Student: The target is the autoproteolytic subunit of translesion error-prone DNA polymerase V from Chromatiaceae, or a domain of it: MSPPFCHDNRQASRPRPATKPLRVGAIPCPVARAMPCPLPRMTWPVQAGFPSPAEDDQEPAIDLNALLVPHPEATFLLRVRGHSMTGAGIDDGDVLLVDKALTPSHGRIVIAVVDGEFTVKRLHLGRDGVRLEAANPDYAPIRFQGGQELQVWGVVTRVIKTL

The starting minibinder has 84 residues: MRPFARENEDGDLELALRTPNGTTLTIAILYGYRLLEQRRDGDRLTLDVEKVEPNPYGIDRDVNFIEMYFDDDDEMTIDARRLR

A model of the two together, with the target as the first chain:
């Protein structure tokens, strides 16, 4: 139930006046090891109506934590603030699942620490250089000059949207 | 860009890149690993590693060998596996 993940808000970042970088909560919240919550699963695509649970095509129940969180003690919830990743389907107020046990690769969406500030961006990791790229044309890529530091903190695996 | 490995302040192994302007970028942390040997051939880095403590996040891969290199698309690849 509700308390298993991070309360949203220990913001470390100061707001900027016109366009704010995407920010996550100040302290990532580990995914709790709660009791399993098996959910019914149907074997065919959902159309506009609800399928009946009494139909013969039911699959075995799914523990949602097992499905979404392969590395529970390495996975954290972070709340998104800002708009730099809207082109990747990550919007202000969304919750990210971030896995610290995964090795990042080029093209993955990551949580990075840049000069002590958390941000969510797409990682460009190539021979031509390293960049943190936004998925929003209003935001310039972050490139690294002397004196800047980057740490990839974790890999974003899921976006949880409240409709 | 040059890959390298180093021990961080928590005693874990970091995989990093050194940029041409001297900036260090940490791209991965290998929790509970010790570096046994680091070899370089051009821009390919090869690491012999040993798991000496459990991963604090509960994931323990059976890895003793890591390569970092740029693939045919000039993208950084990190291969971690068990040799022998």
């Amino acid at each position: 139930m509700s308390p298993p993940f991070c309360h949203d808000n220990r913001q470390a970042s100061r707001p900027r006046p016109a366009t704010k970088p995407l920010r996550v909560g100040a302290i990532p919240c580990p995914v709790a090891r709660a009791m399993p919550c098996p959910l019914p699963r149907m074997t065919w695509p959902v159309q506009a109506g609800f399928p009946s649970p009494a139909e013969d095509d039911q699959e075995p129940a799914i523990d949602l934590n097992a499905l979404l969180v392969p590395h529970p003690e390495a996975t954290f919830l972070l709340r998104v603030r800002g708009h730099s990743m809207t082109g990747a389907g990550i919007d202000d107020g969304d919750v990210l699942l971030v896995d610290k046990a995964l090795t990042p690769s080029h093209g993955r969406i990551v949580i990075a620490v840049v000069d002590g500030e958390f941000t969510v961006k797409r990682l460009h990791l190539g021979r031509d250089g390293v960049r943190l790229e936004a998925a929003n044309p209003d935001y310039a890529p972050i490139r690294f000059q002397g004196g800047q530091e980057l740490q990839v903190w974790g890999v974003v695996t899921r976006v949880i949207k409240t409709l | 860009m040059r890959p390298f490995a180093r021990e961080n302040e928590d005693g874990d192994l970091e995989l990093a890149l050194r940029t041409p302007n001297g900036t260090t970028l940490t791209i991965a942390i290998l929790y509970g690993y010790r570096l046994l040997e680091q070899r370089r051939d051009g821009d390919r880095l090869t690491l012999d590693v040993e798991k000496v403590e459990p991963n604090p996040y509960g994931i323990d891969r059976d890895v003793n060998f890591i390569e970092m290199y740029f693939d045919d698309d000039d993208e950084m690849t990190i291969d971690a596996r068990r040799l022998r």

Where do they meet?

Tutor: All structures and binding effects here are model predictions, not experimental findings. Binder strand 3 pairs with the backbone of target Leu150 and Val152, beside a hydrophobic patch of target Leu125, Val130 and Phe144. Binder strand 7 pairs with target Leu125 and Arg127, while the binder's Tyr57 loop rests against target Ala74, Phe76 and Lys100.

Student: In the binder, Ile59 touches target His71 and Ala101, Phe70 target Gly126 and Arg127, and Ile78 target Thr103. Asp74 forms a salt bridge with that arginine. What about Ile59→Ser, Phe70→Glu, Asp74→Asn and Ile78→Tyr?

Tutor: This mutant scores below the start, which remains the running best. It has no reliable placement; lost hydrophobic packing may contribute.

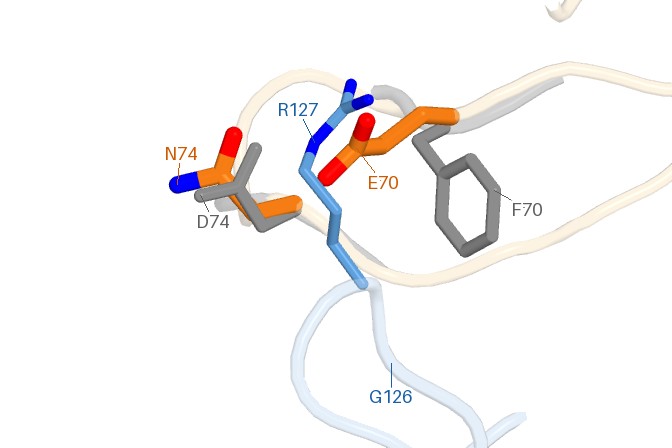
Asp74→Asn and Phe70→Glu are overlaid on the earlier pose near target Gly126 and Arg127, with old side chains gray, new ones orange and target residues blue. In every panel, a dashed line is a polar contact in that particular model; a bond that most other predictions lack is treated as absent in the text.

Student: Thr26 pairs with the target backbone, and loop residue Tyr31 grazes target Lys100. What do Thr26→Leu and Tyr31→Trp do?

Tutor: Predicted binding is about the same, so neither is kept. Leu26 packs against target Gln151 and Trp31 against target Lys100, perhaps offset by contacts lost at binder Thr23 and Tyr57.

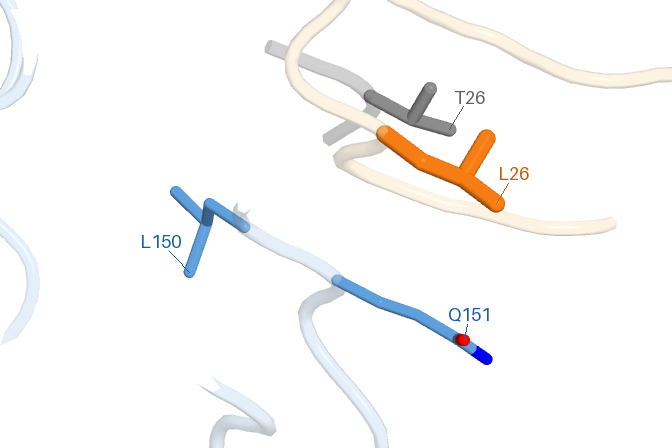
Thr26→Leu is shown beside target Leu150 and Gln151.

Student: And Thr26→Val alone, at that same pairing position?

Tutor: It is predicted to improve binding and joins the running best. Val26 keeps the backbone bonds and adds packing against target Gln151, while binder Arg61 gains a hydrogen bond to target Thr103. Replacing a hydroxyl with a methyl probably improves packing while preserving a shape suited to strands.

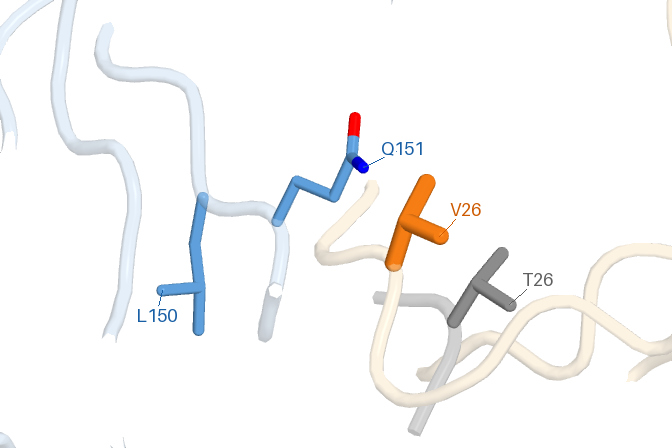
Thr26→Val is shown beside target Leu150 and Gln151.

Student: Leu25 sits against target Val130, Phe144 and Leu150, and loop residue Asp43 forms a salt bridge with target Arg127. How do Leu25→Ile and Asp43→His fare?

Tutor: The mutant is far less likely to bind, by the model, and has no dependable pose. Branching next to the backbone at 25 may fit poorly, or losing the negative charge at 43 may be costly.

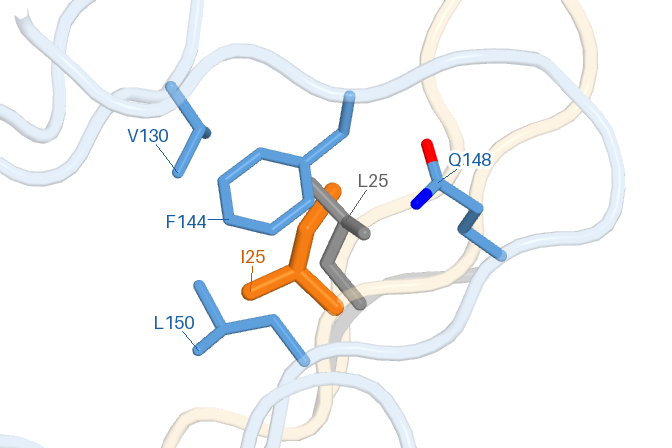
Leu25→Ile is shown among target Val130, Phe144 and Leu150.

Student: What about Asp12→His, in strand 2 without lasting target contact, and Phe70→Asp, where the strand 6 ring covers target Gly126 and Arg127?

Tutor: They are expected to hurt greatly. The binder sits differently, and neither new residue holds a contact. Losing the ring's broad surface is a plausible cause, though it isn't isolated.

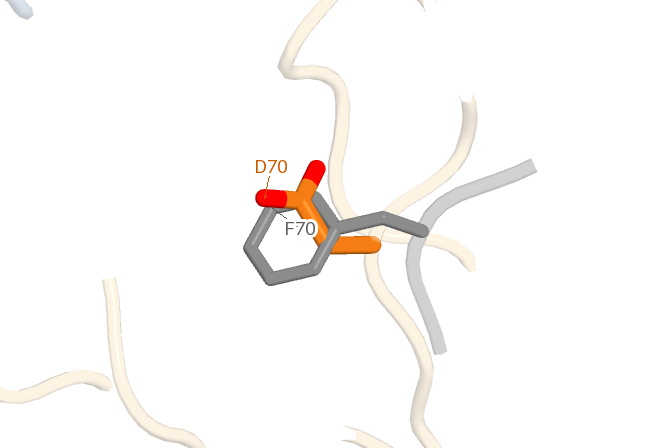
Phe70→Asp is shown with the old binder overlaid on the new pose and no target residue near enough to draw.

Student: Thr23 skims the target's Gln145 loop, Asp43 and Asp74 engage target Arg127, and Ile78 touches target Thr103. What follows from Thr23→His, Asp43→Trp, Asp74→Gln and Ile78→Thr?

Tutor: That mutant scores far below the running best, with no trustworthy placement. Removing both acidic partners of the arginine may be part of the reason.

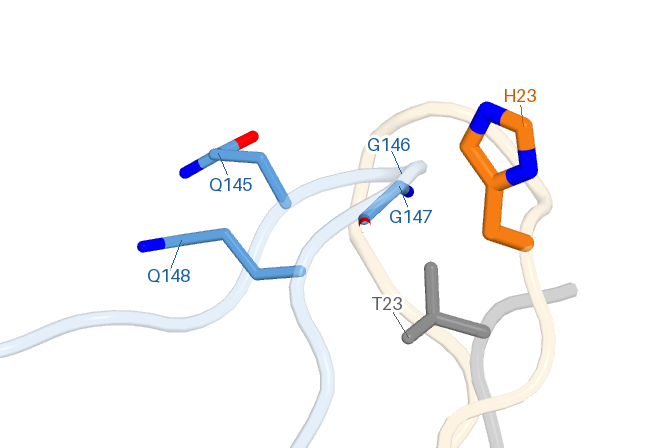
Thr23→His is overlaid on the earlier pose beside target Gln145 through Gln148.

Student: Suppose Thr23→Ala, beside that loop, accompanies Met76→Leu, where strand 7 pairs and packs with target Leu125?

Tutor: This is expected to be a stronger binder, and both carry forward. Ala23 packs against target Phe144, Leu76 preserves methionine's contacts, and binder Asn21 gains hydrogen bonds to target Phe144 and Gly146. A smaller residue at 23 may let the loops settle together, although leucine could also contribute.

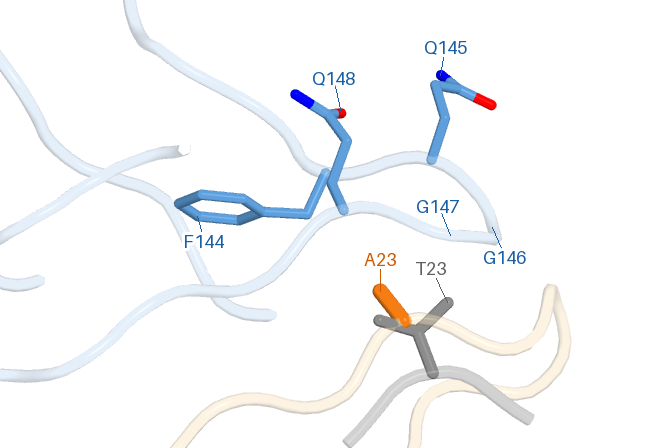
Thr23→Ala is shown beside target Phe144 through Gln148.

Student: Now Ala23 touches target Phe144, Val26 target Gln151, Ile59 target His71 and Ala101, and Leu76 target Leu125. What of Ala23→Arg, Val26→His, Ile59→Asn and Leu76→Asp?

Tutor: They are predicted to impair binding severely, leaving no reliable pose. Polar or charged groups probably suit these packing positions poorly, but individual effects can't be separated.

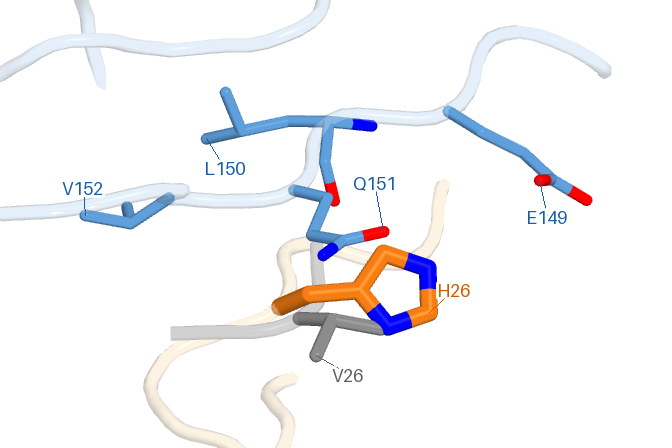
Val26→His is overlaid on the earlier pose beside target Glu149 through Val152.

Student: Met1 lies against target Gly129 and Val130, Leu17 grazes that valine, Val26 meets target Gln151, and Ile27 meets target Leu125. How about Met1→Tyr, Leu17→Phe, Val26→Arg and Ile27→Arg?

Tutor: By the model, binding becomes much less likely, and the placement is uncertain. Two long, charged side chains on strand 3 may disrupt its fit along the hydrophobic patch.

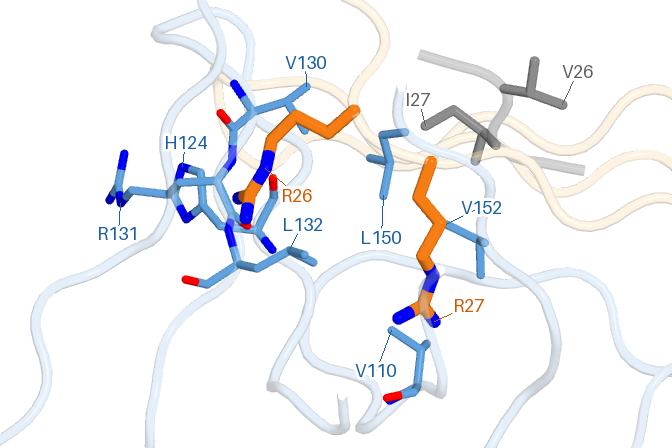
Ile27→Arg and Val26→Arg are overlaid on the earlier pose near target Val130, Leu150 and Val152.

Student: Ala23 and Leu25 both touch target Phe144. What happens with Ala23→Thr and Leu25→Val?

Tutor: The mutant scores below the running best. Thr23 keeps that contact and bonds to the backbone of target Gln145; Val25 retains only target Val130 and Leu150. With other contacts gained, the cause is unclear, though both new side chains branch near the backbone and may fit awkwardly.

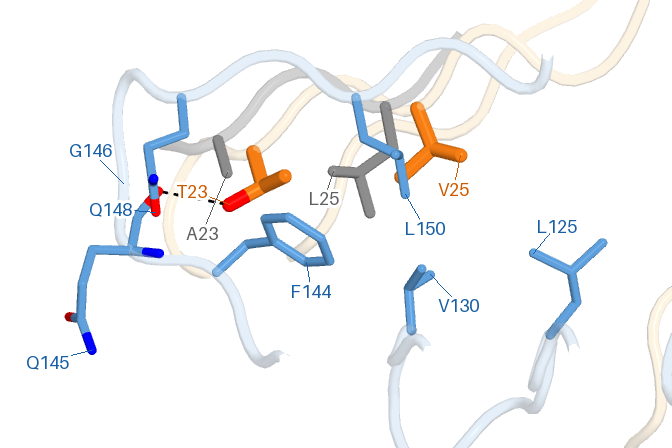
Ala23→Thr and Leu25→Val are shown near target Val130, Phe144, Gln145 and Leu150.

Student: Loop residue Asn21 bonds to target Phe144 and Gly146, while Glu75 in strand 7 touches target His106. What about Asn21→Ser and Glu75→Tyr?

Tutor: The pair is expected to help and enters the running best. Ser21 bonds to the backbone of target Gly146, and Tyr75 spans target His106 and Gly126. The ring's wider packing surface may explain the gain, but neither substitution is tested alone.

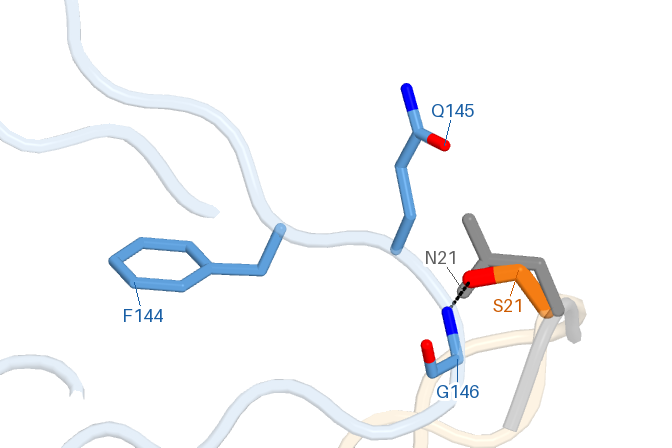
Asn21→Ser is shown beside target Phe144, Gln145 and Gly146.

Student: With Tyr75 placed there and Leu76 against target Leu125, what do Tyr75→Ser and Leu76→Ile do?

Tutor: A much weaker binder is expected. Ser75 makes no lasting contact, and Ile76 still touches target Leu125 but loses their backbone bond. Together they probably loosen strand 7's hold.

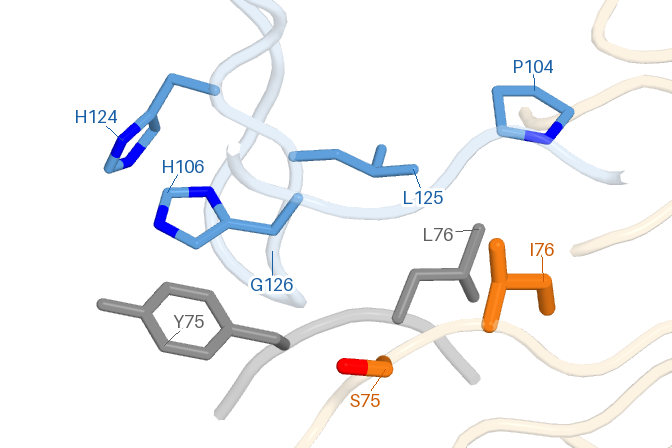
Tyr75→Ser and Leu76→Ile are shown near target His106, Leu125 and Gly126.

Student: Ile27 touches target Leu125, and Ile59 target His71. How do Ile27→Val and Ile59→Val compare?

Tutor: They score about level with the running best and aren't kept. Both contacts persist, with Val27 adding target Pro104 and Val59 target Ala101. Slightly smaller hydrophobic residues seem tolerated.

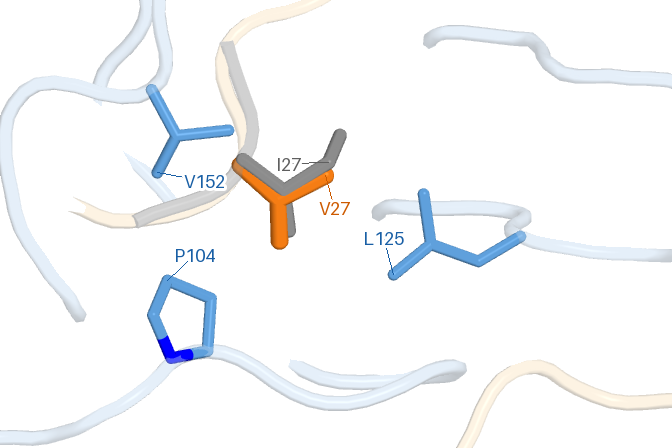
Ile27→Val is shown among target Pro104, Leu125 and Val152.

Student: What about Leu25→Ala, facing target Val130, Phe144 and Leu150, with Gln38→Glu, in strand 4 without stable target contact?

Tutor: This mutant is more likely to bind, by the model, and becomes the running best. Ala25 gives up target Phe144 but keeps the other two, and Glu38 makes no lasting contact. Binder Arg6 gains a salt bridge to target Glu149, though binder Glu14 brings a like charge nearby. Valine also loses the phenylalanine contact, so branching may matter more than reach at 25; accompanying substitutions leave that uncertain.

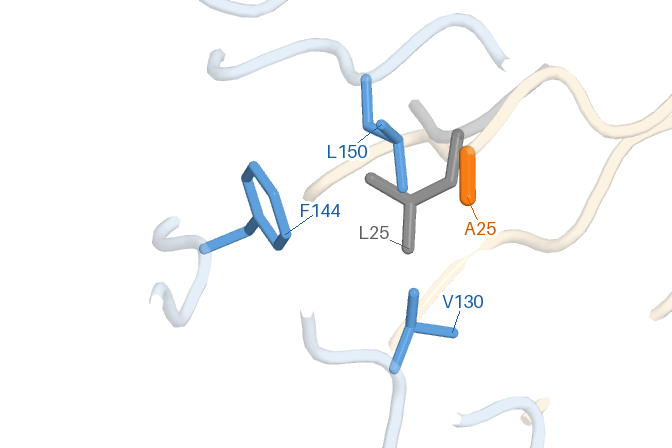
Leu25→Ala is shown among target Val130, Phe144 and Leu150.

Student: Loop residue Arg61 now only brushes target Ala101 and Thr103, while Asp74 meets target Arg127 through backbone and side chain. What of Arg61→Tyr and Asp74→Gly?

Tutor: Predicted binding hardly changes, and neither carries forward. Tyr61 packs against target Ala101 and bonds to its backbone. Gly74 keeps only the backbone bond, so the salt bridge may be dispensable, or tyrosine may compensate.

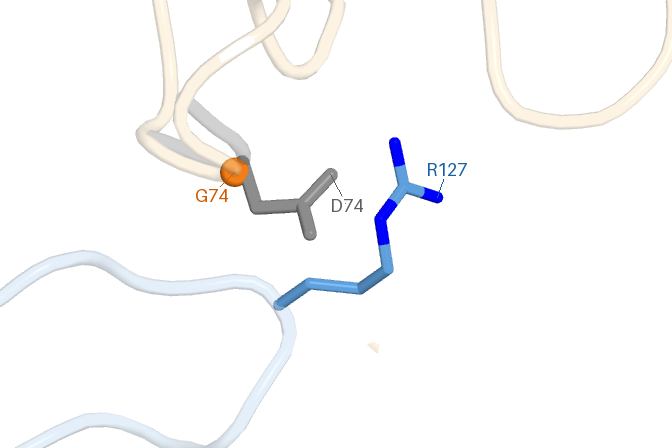
Asp74→Gly is shown beside target Arg127.

Student: Met1 covers target Arg127, Gly129 and Val130, and Phe70 covers target Gly126 and Arg127. How do Met1→Gly and Phe70→Leu fare?

Tutor: They are predicted to impair binding greatly. Gly1 trades its packing for a backbone bond to target Arg127, Leu70 touches only that arginine, and binder Tyr75 loses target Gly126. This stretch of target seems to need substantial side chains around it.

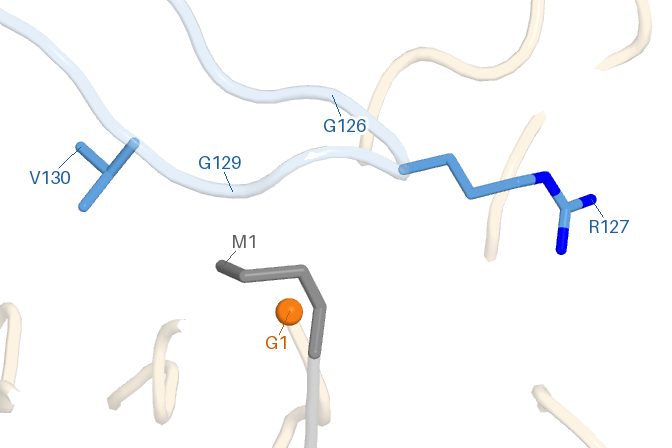
Met1→Gly is shown near target Gly126, Arg127, Gly129 and Val130.

Student: Ala28 in strand 3 grazes target Pro104, while loop residues Glu53, Gly58 and Leu83 have no lasting target contacts. What about Ala28→Gln, Glu53→Arg, Gly58→Lys and Leu83→Arg?

Tutor: The mutant scores above the running best, and all four are kept. Gln28 hydrogen-bonds to target Thr103 and packs against it and target Pro104. Lys58 lies against target Glu73, and binder Tyr31 gains a hydrogen bond to target Lys100. Neither arginine holds a contact, so the longer reach at 28 and 58 is the likelier explanation.

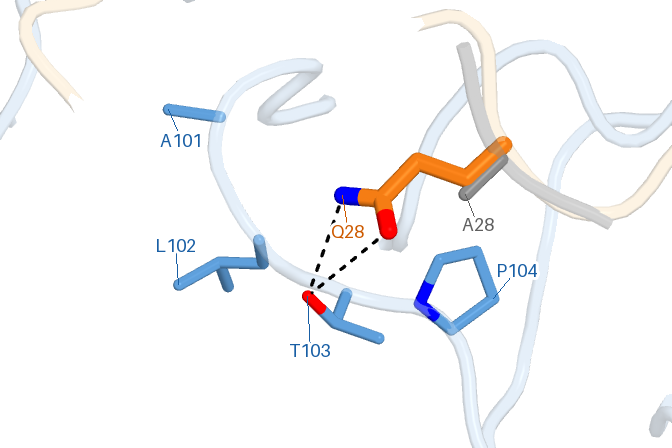
Ala28→Gln is shown beside target Ala101 through Pro104.

Student: Which design is best overall?

Tutor: That one, which scores far above the start and has a confidently predicted interface: MRPFARENEDGDLELALRTPSGATAVIQILYGYRLLEERRDGDRLTLDVEKVRPNPYKIDRDVNFIEMYFDDDDYLTIDARRRR

It carries Asn21→Ser, Thr23→Ala, Leu25→Ala, Thr26→Val, Ala28→Gln, Gln38→Glu, Glu53→Arg, Gly58→Lys, Glu75→Tyr, Met76→Leu and Leu83→Arg.

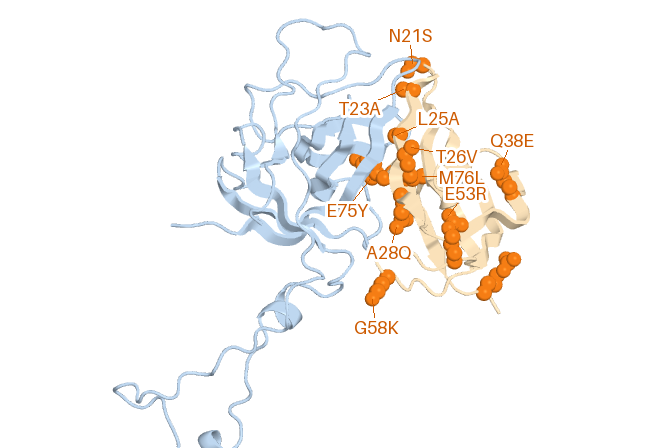
The final complex shows the target pale blue, the binder pale orange and side chains that differ from the start as orange spheres.

Student: What does this target want from a binder?

Tutor: The predictions favor backbone pairing through binder strands 3 and 7, supported by close packing. On strand 3, that means small residues at 23 and 25, valine at 26, a hydrophobic residue at 27 and glutamine at 28 reaching target Thr103. On strand 7, they favor an aromatic ring at 75 and leucine at 76. Around target Arg127, they favor keeping binder Met1, Phe70 and the acidic Asp43, while binder Tyr57 and a hydrophobic residue at 59 supply loop contacts.

They disfavor charged residues at 23, 26, 27, 70 and 76, branching next to the backbone at 25 or 76, and trimming side chains at 1, 70 or 75. Only Thr26→Val is isolated, so the other preferences are inferences from combined substitutions and modelled contacts.